Client: The target sequence is: MGMNDCYAKEYQSWDSELNRAYNALGGSNNEGLKIAQRDWIRFRDSQLNYLKAEFDNRQGTKWILEYDVLRNRLIKEQVERLQIIYHTDN
The starting nanobody is: QVQLVETGGGLVQPGGSLRLSCTASGFTIIFYPMTWYRQAPGKQRELVAVIDAIDDDTNYTDSVRGRFTISRDNTKNMVYLQMNSLKPEDTAVYYCNVGGLYSWGQGTQVTVSS

Backbone model:
Amino acid sequence: MGMNDCYAKEYQSWDSELNRAYNALGGSNNEGLKIAQRDWIRFRDSQLNYLKAEFDNRQGTKWILEYDVLRNRLIKEQVERLQIIYHTDN
Amino acid sequence: QVQLVETGGGLVQPGGSLRLSCTASGFTIIFYPMTWYRQAPGKQRELVAVIDAIDDDTNYTDSVRGRFTISRDNTKNMVYLQMNSLKPEDTAVYYCNVGGLYSWGQGTQVTVSS
């Protein structure tokens, strides 16, 4: 089992949790949540695109792991943020 | 793993219609911009249509605007490209792509010929 498989499985788990948390708060029917999630997606993509561009300009494999770590951190933090909101409303 | 599988290509006469499907797995499509690209023989891959993450805002390359429609079904995790009024210049391999995850499908061939 390689590290890439572990990071990919972790990401898929956070993606599922993000979808669950988003929908529990009303999903795209909740306009404020929709705007907040769209802004987070733009932030996520800017961070990942910057690192990807740095990776493509360098030799070696260290940046692959850093990309996977950042990607997992970004999605985990958003899941936790939405979970706080859900618990506060309930 | 992130995986994209395109289906629905085929041979069609000029003026005809086809609907392409892209089945996505390993991620939730609503959180990513989804794009159709095409590549004709001897040409570079070109953007055809995009649908934004979260929003259903769409954009199209000029040569297909008004003829092609991108859409998605978030419950099935699928993206579609409805292609109407097809022309011989639409002949290409069509690819589905997920923005931010840098993943491509294998493509589906569309051939418009009489």
The target is a lysozyme inhibitor LprI-like N-terminal domain-containing protein from Vibrio ezurae, or possibly one domain of it. What does the site look like?

Consultant: It is largely helical. The binder's CDR1 reaches target Tyr11, Asp15, Leu18, Asn19, Tyr22, Gln37, Ile41 and Arg44. CDR2 covers a stretch from target Lys34 to Ile41, with binder Asp55 forming a salt bridge to Arg38, and CDR3 touches target Lys52. Numbering is sequential along each chain, with no antibody scheme. All the complexes are computer models, and every binding outcome is a prediction drawn from them.

Client: Which direction does predicted binding move with p.Tyr102Phe?

Consultant: Nowhere; it stays about flat. Binder Tyr102, in CDR3, rests against target Lys52, while phenylalanine, lacking the hydroxyl, finds no lasting contact. That touch seems to contribute little here. The starting design remains the running best.

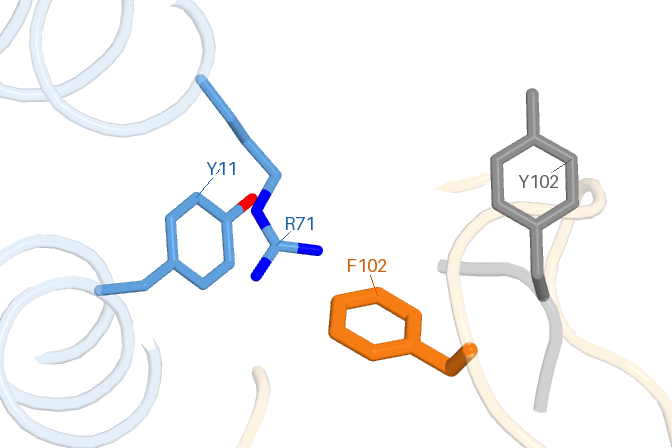
The p.Tyr102Phe site near target Tyr11 and Arg71, with the old binder laid onto the new pose, the old side chain gray, the new one orange and target residues blue. The close-ups each come from a single predicted structure, whose polar contacts are dashed; the description keeps to bonds found in a majority of the models.

Client: How does p.Thr28Asn/p.Tyr32Met change affinity for the target?

Consultant: Probably raises it. In CDR1, Asn28 keeps threonine's backbone and side-chain hydrogen bonds to target Asp15 and its contact with Asn19, and adds packing against Asp15. Met32 gives up tyrosine's hydrogen bond to target Tyr11 and only grazes Tyr11 and Arg44. Elsewhere, binder Gly100 gains a backbone hydrogen bond to target Arg71. Neither replacement can be credited alone, and both carry forward.

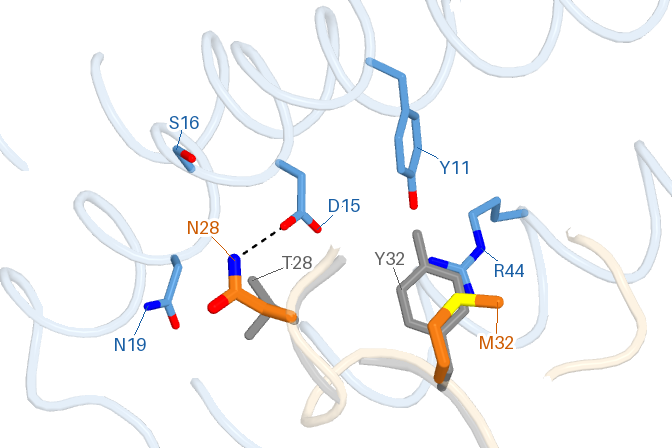
The p.Thr28Asn/p.Tyr32Met replacements with target Tyr11, Asp15, Ser16, Asn19 and Arg44.

Client: In predicted binding, is p.Gly100Met an improvement or a regression over the running best?

Consultant: An improvement. Binder Gly100, in CDR3, offers only that backbone bond to Arg71. Methionine lies against target Asp45 and Leu48, and its backbone bonds to Tyr67 instead. A flexible, nonpolar side chain plausibly fills space that glycine leaves empty. Met100 joins the running best.

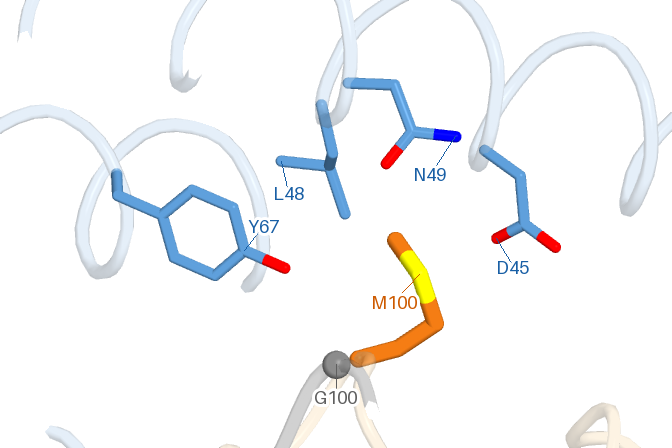
The p.Gly100Met replacement with target Asp45, Leu48, Asn49 and Tyr67.

Client: True or false: p.Tyr102Phe, on this background, would outperform the running best.

Consultant: True, it is predicted to. Binder Tyr102 now touches target Lys52 and Tyr67; phenylalanine keeps both and adds Trp63. Binder Met100 also reaches target Asn49, though Asn28 loses a hydrogen bond to target Asn19. The same replacement is neutral in the starting design, so the intervening changes may position this ring where an aromatic patch favors it without the hydroxyl. Phe102 is kept.

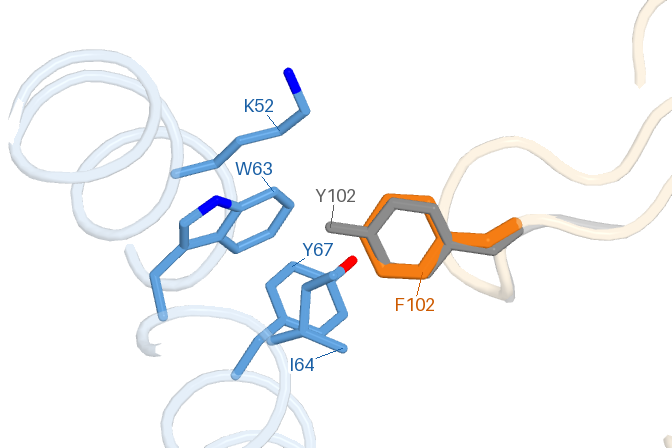
The p.Tyr102Phe replacement with target Lys52, Trp63, Ile64 and Tyr67.

Client: Which way does modelled binding go with p.Phe27Leu?

Consultant: Sharply downward. Binder Phe27, in CDR1, merely brushes target Tyr11 and Asp15, and leucine brushes only Asp15. Farther off, binder Leu101 gains target Arg71, but Met100 loses Asn49 and Phe102 loses Trp63. So little direct contact hardly explains the drop; the ring may support the loop's shape. Phe27 stays.

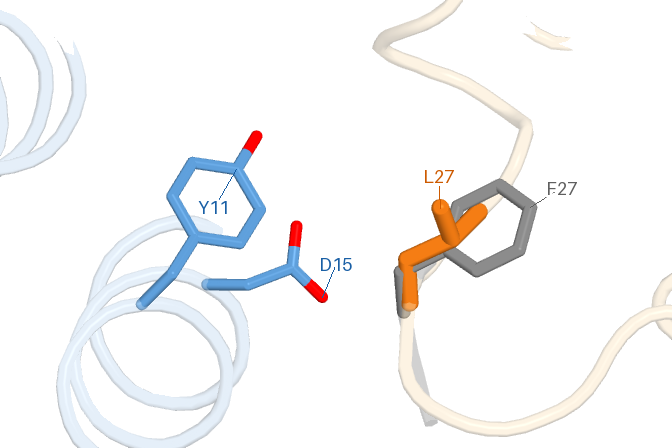
The p.Phe27Leu replacement with target Tyr11 and Asp15.

Client: What does p.Leu101Asn do to affinity?

Consultant: Probably lowers it. Binder Leu101, in CDR3, packs against target Tyr11, whereas asparagine meets Tyr67 and hydrogen-bonds to Asp68. Binder Met100 shifts from target Asp45 and Asn49 toward Tyr11 and Arg71, and Met32 loses target Arg44. The new polar bond apparently fails to repay the disturbed packing, and Leu101 stays.

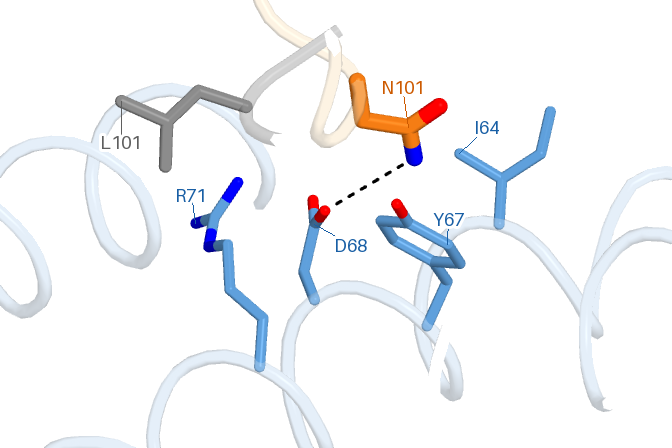
The p.Leu101Asn site with target Ile64, Tyr67, Asp68 and Arg71, the old binder laid onto the new pose.

Client: Is p.Pro33Ala/p.Leu101Asn an improvement or a regression in predicted binding?

Consultant: A regression. Binder Pro33, in CDR1, lightly touches target Arg44 and Asp45, and alanine holds neither. Asn101 again trades target Tyr11 for Tyr67 and Asp68, while Met100 leaves Asp45 and Asn49. This resembles p.Leu101Asn alone, so Ala33 offers no evident rescue. Neither is kept.

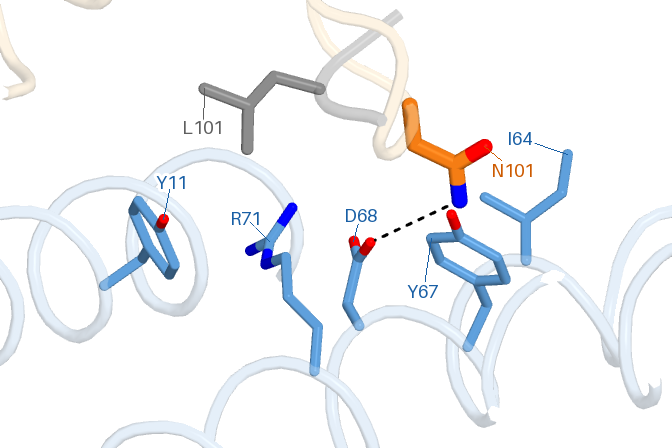
The p.Leu101Asn replacement in the paired variant, with target Tyr11, Ile64, Tyr67, Asp68 and Arg71.

Client: True or false: p.Phe31Leu would bind better than the running best.

Consultant: False, it is expected to fall far short. Binder Phe31, in CDR1, nestles among target Leu18, Asn19, Tyr22, Gln37 and Ile41, with its backbone hydrogen-bonded to Arg44. With leucine, the binder has no reliable modelled placement. A smaller, branched side chain probably cannot fill this pocket as the flat ring does. Phe31 stays.

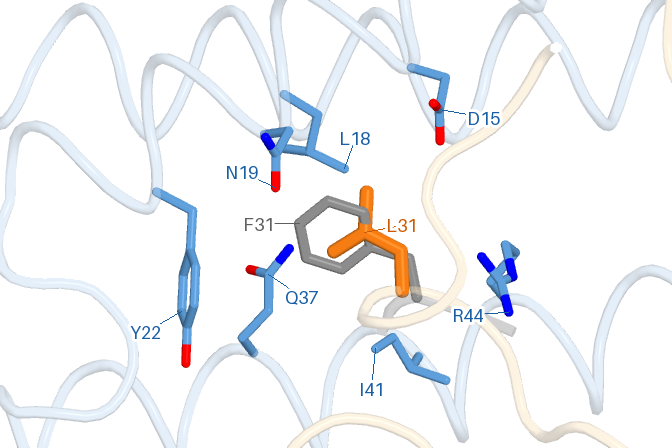
The p.Phe31Leu replacement with target Asp15, Leu18, Asn19, Tyr22, Gln37, Ile41 and Arg44.

Client: In which direction does p.Asp56Gly move predicted binding?

Consultant: Downward. Neither aspartate nor glycine at this CDR2 position holds on to the target, so contacts do not explain it. Glycine might loosen the loop carrying binder Ile54 and Asp55. Asp56 is retained.

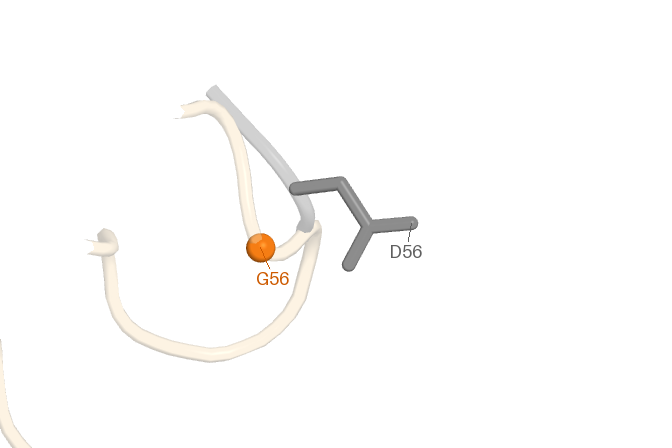
The p.Asp56Gly replacement, with no target residue close enough to be drawn.

Client: How does p.Ala53Met/p.Leu101Asn change affinity?

Consultant: Probably lowers it a great deal. In the running best, binder Ala53 in CDR2 sits against target Ile41, and Leu101 against Tyr11; the variant has no trustworthy docking arrangement. Since Asn101 alone still docks, crowding by the longer methionine is a reasonable suspicion, though Met53 never appears by itself. Both are dropped.

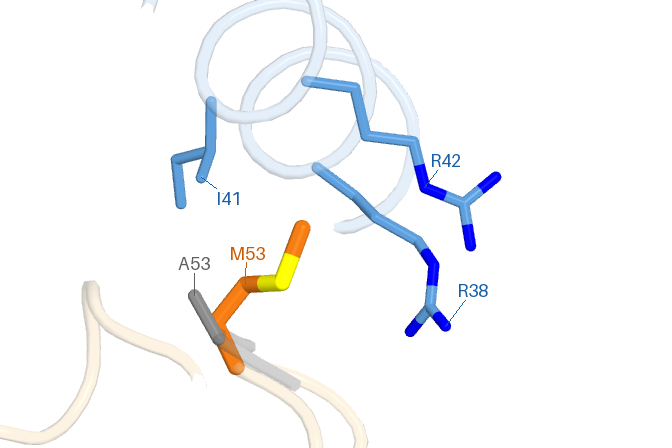
The p.Ala53Met replacement in the paired variant, with target Arg38, Ile41 and Arg42.

Client: For modelled binding, is p.Ile54Gly an improvement or a regression?

Consultant: A large regression. Binder Ile54, in CDR2, lies along target Lys34, Gln37, Arg38 and Ile41. Even charged side chains such as lysine and arginine have nonpolar stems for isoleucine to lean on. Glycine removes that surface, which likely explains why no convincing complex emerges. Ile54 stays.

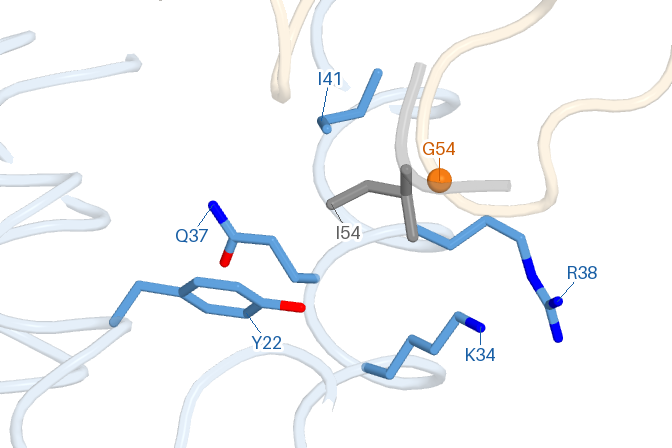
The p.Ile54Gly variant laid onto the earlier design's pose, with target Tyr22, Lys34, Gln37, Arg38 and Ile41.

Client: True or false: p.Asp56Gly/p.Leu101Asn would outperform the running best.

Consultant: False, it is predicted to underperform by a wide margin. Binder position 56 remains out of contact, and Asn101 swaps target Tyr11 for Tyr67, this time without bonding to Asp68. Binder Met100 moves toward target Tyr11 and Arg71, losing Asp45, Asn49 and its backbone bond to Tyr67. Each replacement is unfavorable alone, and their costs appear to accumulate. Neither carries forward.

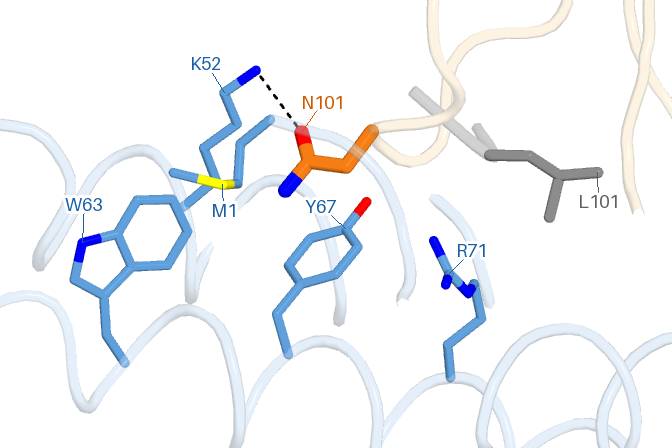
The p.Leu101Asn site in the paired variant, with target Met1, Lys52, Trp63, Tyr67 and Arg71, the old binder laid onto the new pose.

Client: Where does predicted binding go with p.Phe27Ala?

Consultant: Steeply downward. Alanine skims target Tyr11 and Asp15 much as phenylalanine does. Binder Asp52 gains a salt bridge to target Arg42 and Leu101 reaches Arg71, but binder Gln1 loses its backbone bond to target Gln12, and Met32 loses Arg44. As with leucine, the changes spread beyond position 27, which fits a structural role for the ring. Phe27 is retained.

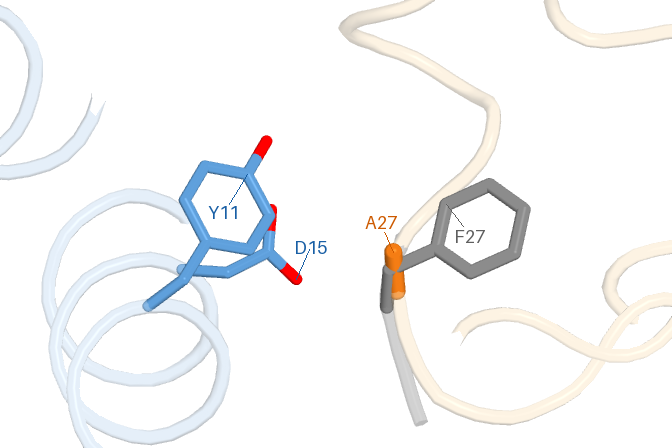
The p.Phe27Ala replacement with target Tyr11 and Asp15.

Client: What happens to affinity with p.Phe27Leu/p.Pro33Ala?

Consultant: It probably falls a long way. Binder Leu27 keeps only a faint touch on target Asp15, and Ala33 loses proline's light contact with Arg44 and Asp45. Binder Ile54 gains target Tyr22, while Gln1 loses its bond to Gln12. Leu27 alone already brings a large predicted loss, so alanine's share is unclear. The running best is unchanged.

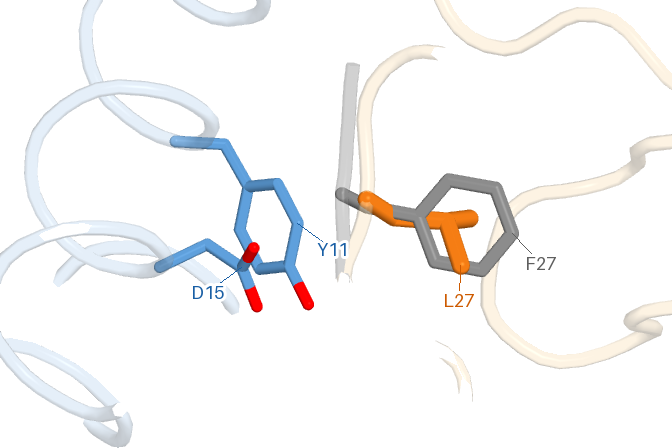
The p.Phe27Leu replacement in the paired variant, with target Tyr11 and Asp15.

Client: Is p.Phe31Tyr a predicted improvement or regression in binding?

Consultant: A severe regression. Tyrosine adds just a hydroxyl to the binder ring enclosed by target Leu18, Tyr22, Ile41 and their neighbors, yet the binder no longer settles into a dependable position. The hydroxyl may lack room or a hydrogen-bond partner. Together with the leucine result, this suggests a pocket selective for both shape and polarity. Phe31 remains.

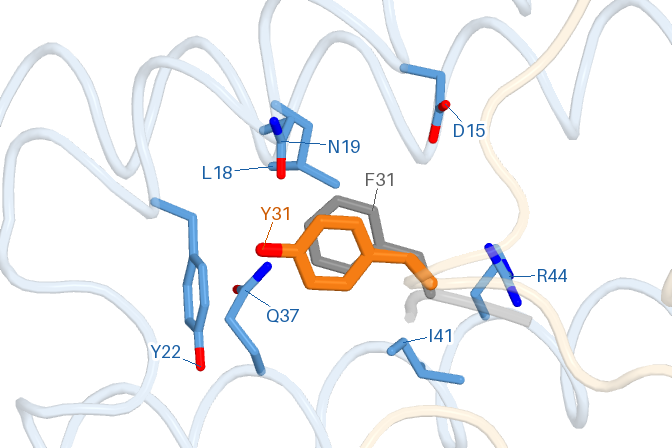
The p.Phe31Tyr replacement with target Asp15, Leu18, Asn19, Tyr22, Gln37, Ile41 and Arg44.

Client: True or false: p.Met100Asp would beat the running best at binding the target.

Consultant: False, it is expected to underperform. Binder Met100 packs against target Asp45, Leu48 and Asn49. Aspartate hydrogen-bonds to Tyr67 and, through its backbone, to Arg71, but gives up that packing and puts a negative charge beside Asp45. Binder Leu101 gains target Arg71, while Phe102 loses Lys52. Repulsion and lost packing plausibly outweigh the polar bonds. Met100 stays.

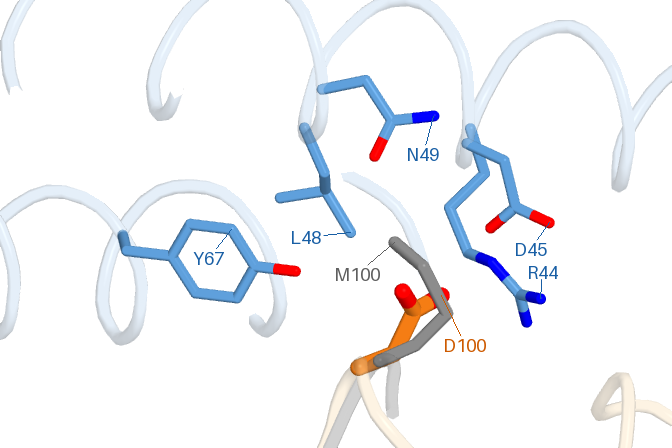
The p.Met100Asp replacement with target Arg44, Asp45, Leu48, Asn49 and Tyr67.

Client: Which direction does modelled binding move with p.Ile54Gln/p.Leu101Pro?

Consultant: Far downward. Binder Ile54 packs along the target helix from Lys34 to Ile41, and Leu101 against Tyr11; with both replaced, no credible complex forms in the model. Glutamine puts a polar amide on a packing surface, and proline restricts the CDR3 backbone. Either could be responsible, and neither is kept.

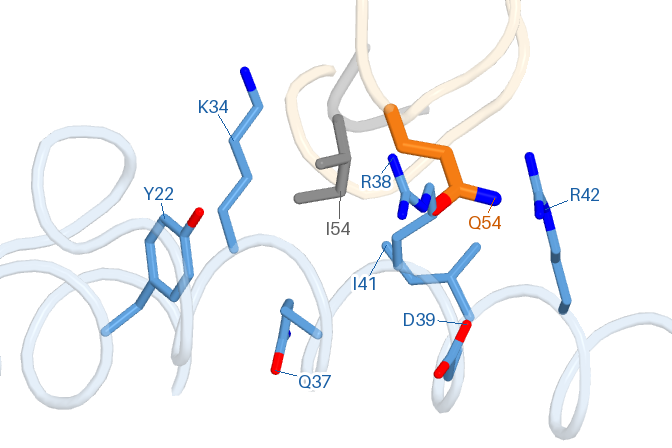
The p.Ile54Gln site, with the variant laid onto the earlier design's pose and target Tyr22, Lys34, Gln37, Arg38, Asp39, Ile41 and Arg42 drawn.

Client: Which design is best overall?

Consultant: The one carrying p.Thr28Asn/p.Tyr32Met/p.Gly100Met/p.Tyr102Phe. It is predicted to bind far better than the starting design, and its interface is modelled with confidence.
Its sequence is: QVQLVETGGGLVQPGGSLRLSCTASGFNIIFMPMTWYRQAPGKQRELVAVIDAIDDDTNYTDSVRGRFTISRDNTKNMVYLQMNSLKPEDTAVYYCNVGMLFSWGQGTQVTVSS

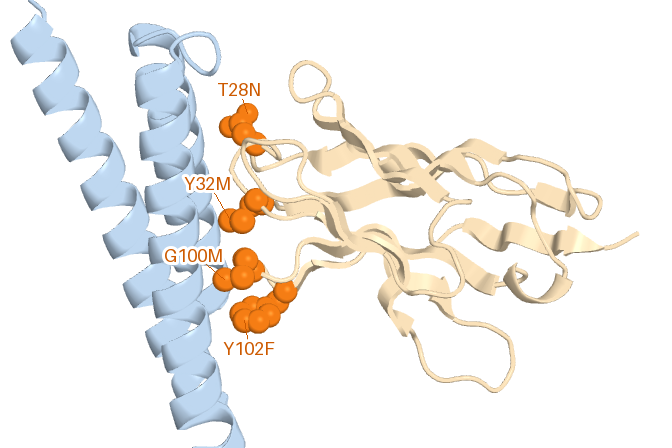
The whole final complex, with the target pale blue, the binder pale orange and side chains that differ from the start as orange spheres.

Client: What does this target want from a binder?

Consultant: The predictions favor well-fitted nonpolar side chains from all three loops. Binder position 31 wants phenylalanine in the pocket lined by target Leu18, Tyr22 and Ile41. Position 54 favors isoleucine along the helix bearing target Arg38 and Ile41, probably with a small neighbor at 53. In CDR3, they favor Met100 against target Leu48, Leu101 against Tyr11 and, in that setting, Phe102 beside Trp63 and Tyr67.

Polar contacts accompany this packing: binder Asn28, favored as a pair with Met32, bonds to target Asp15, and binder Asp55 pairs with target Arg38. Binder Phe27 and Asp56 are worth keeping despite little or no direct contact.

The predictions argue against shrinking binder residues 27, 31 or 54, adding a hydroxyl at 31, putting glycine at 56 or placing a negative charge beside target Asp45. At 100 and 101, they also disfavor trading nonpolar packing for new hydrogen bonds.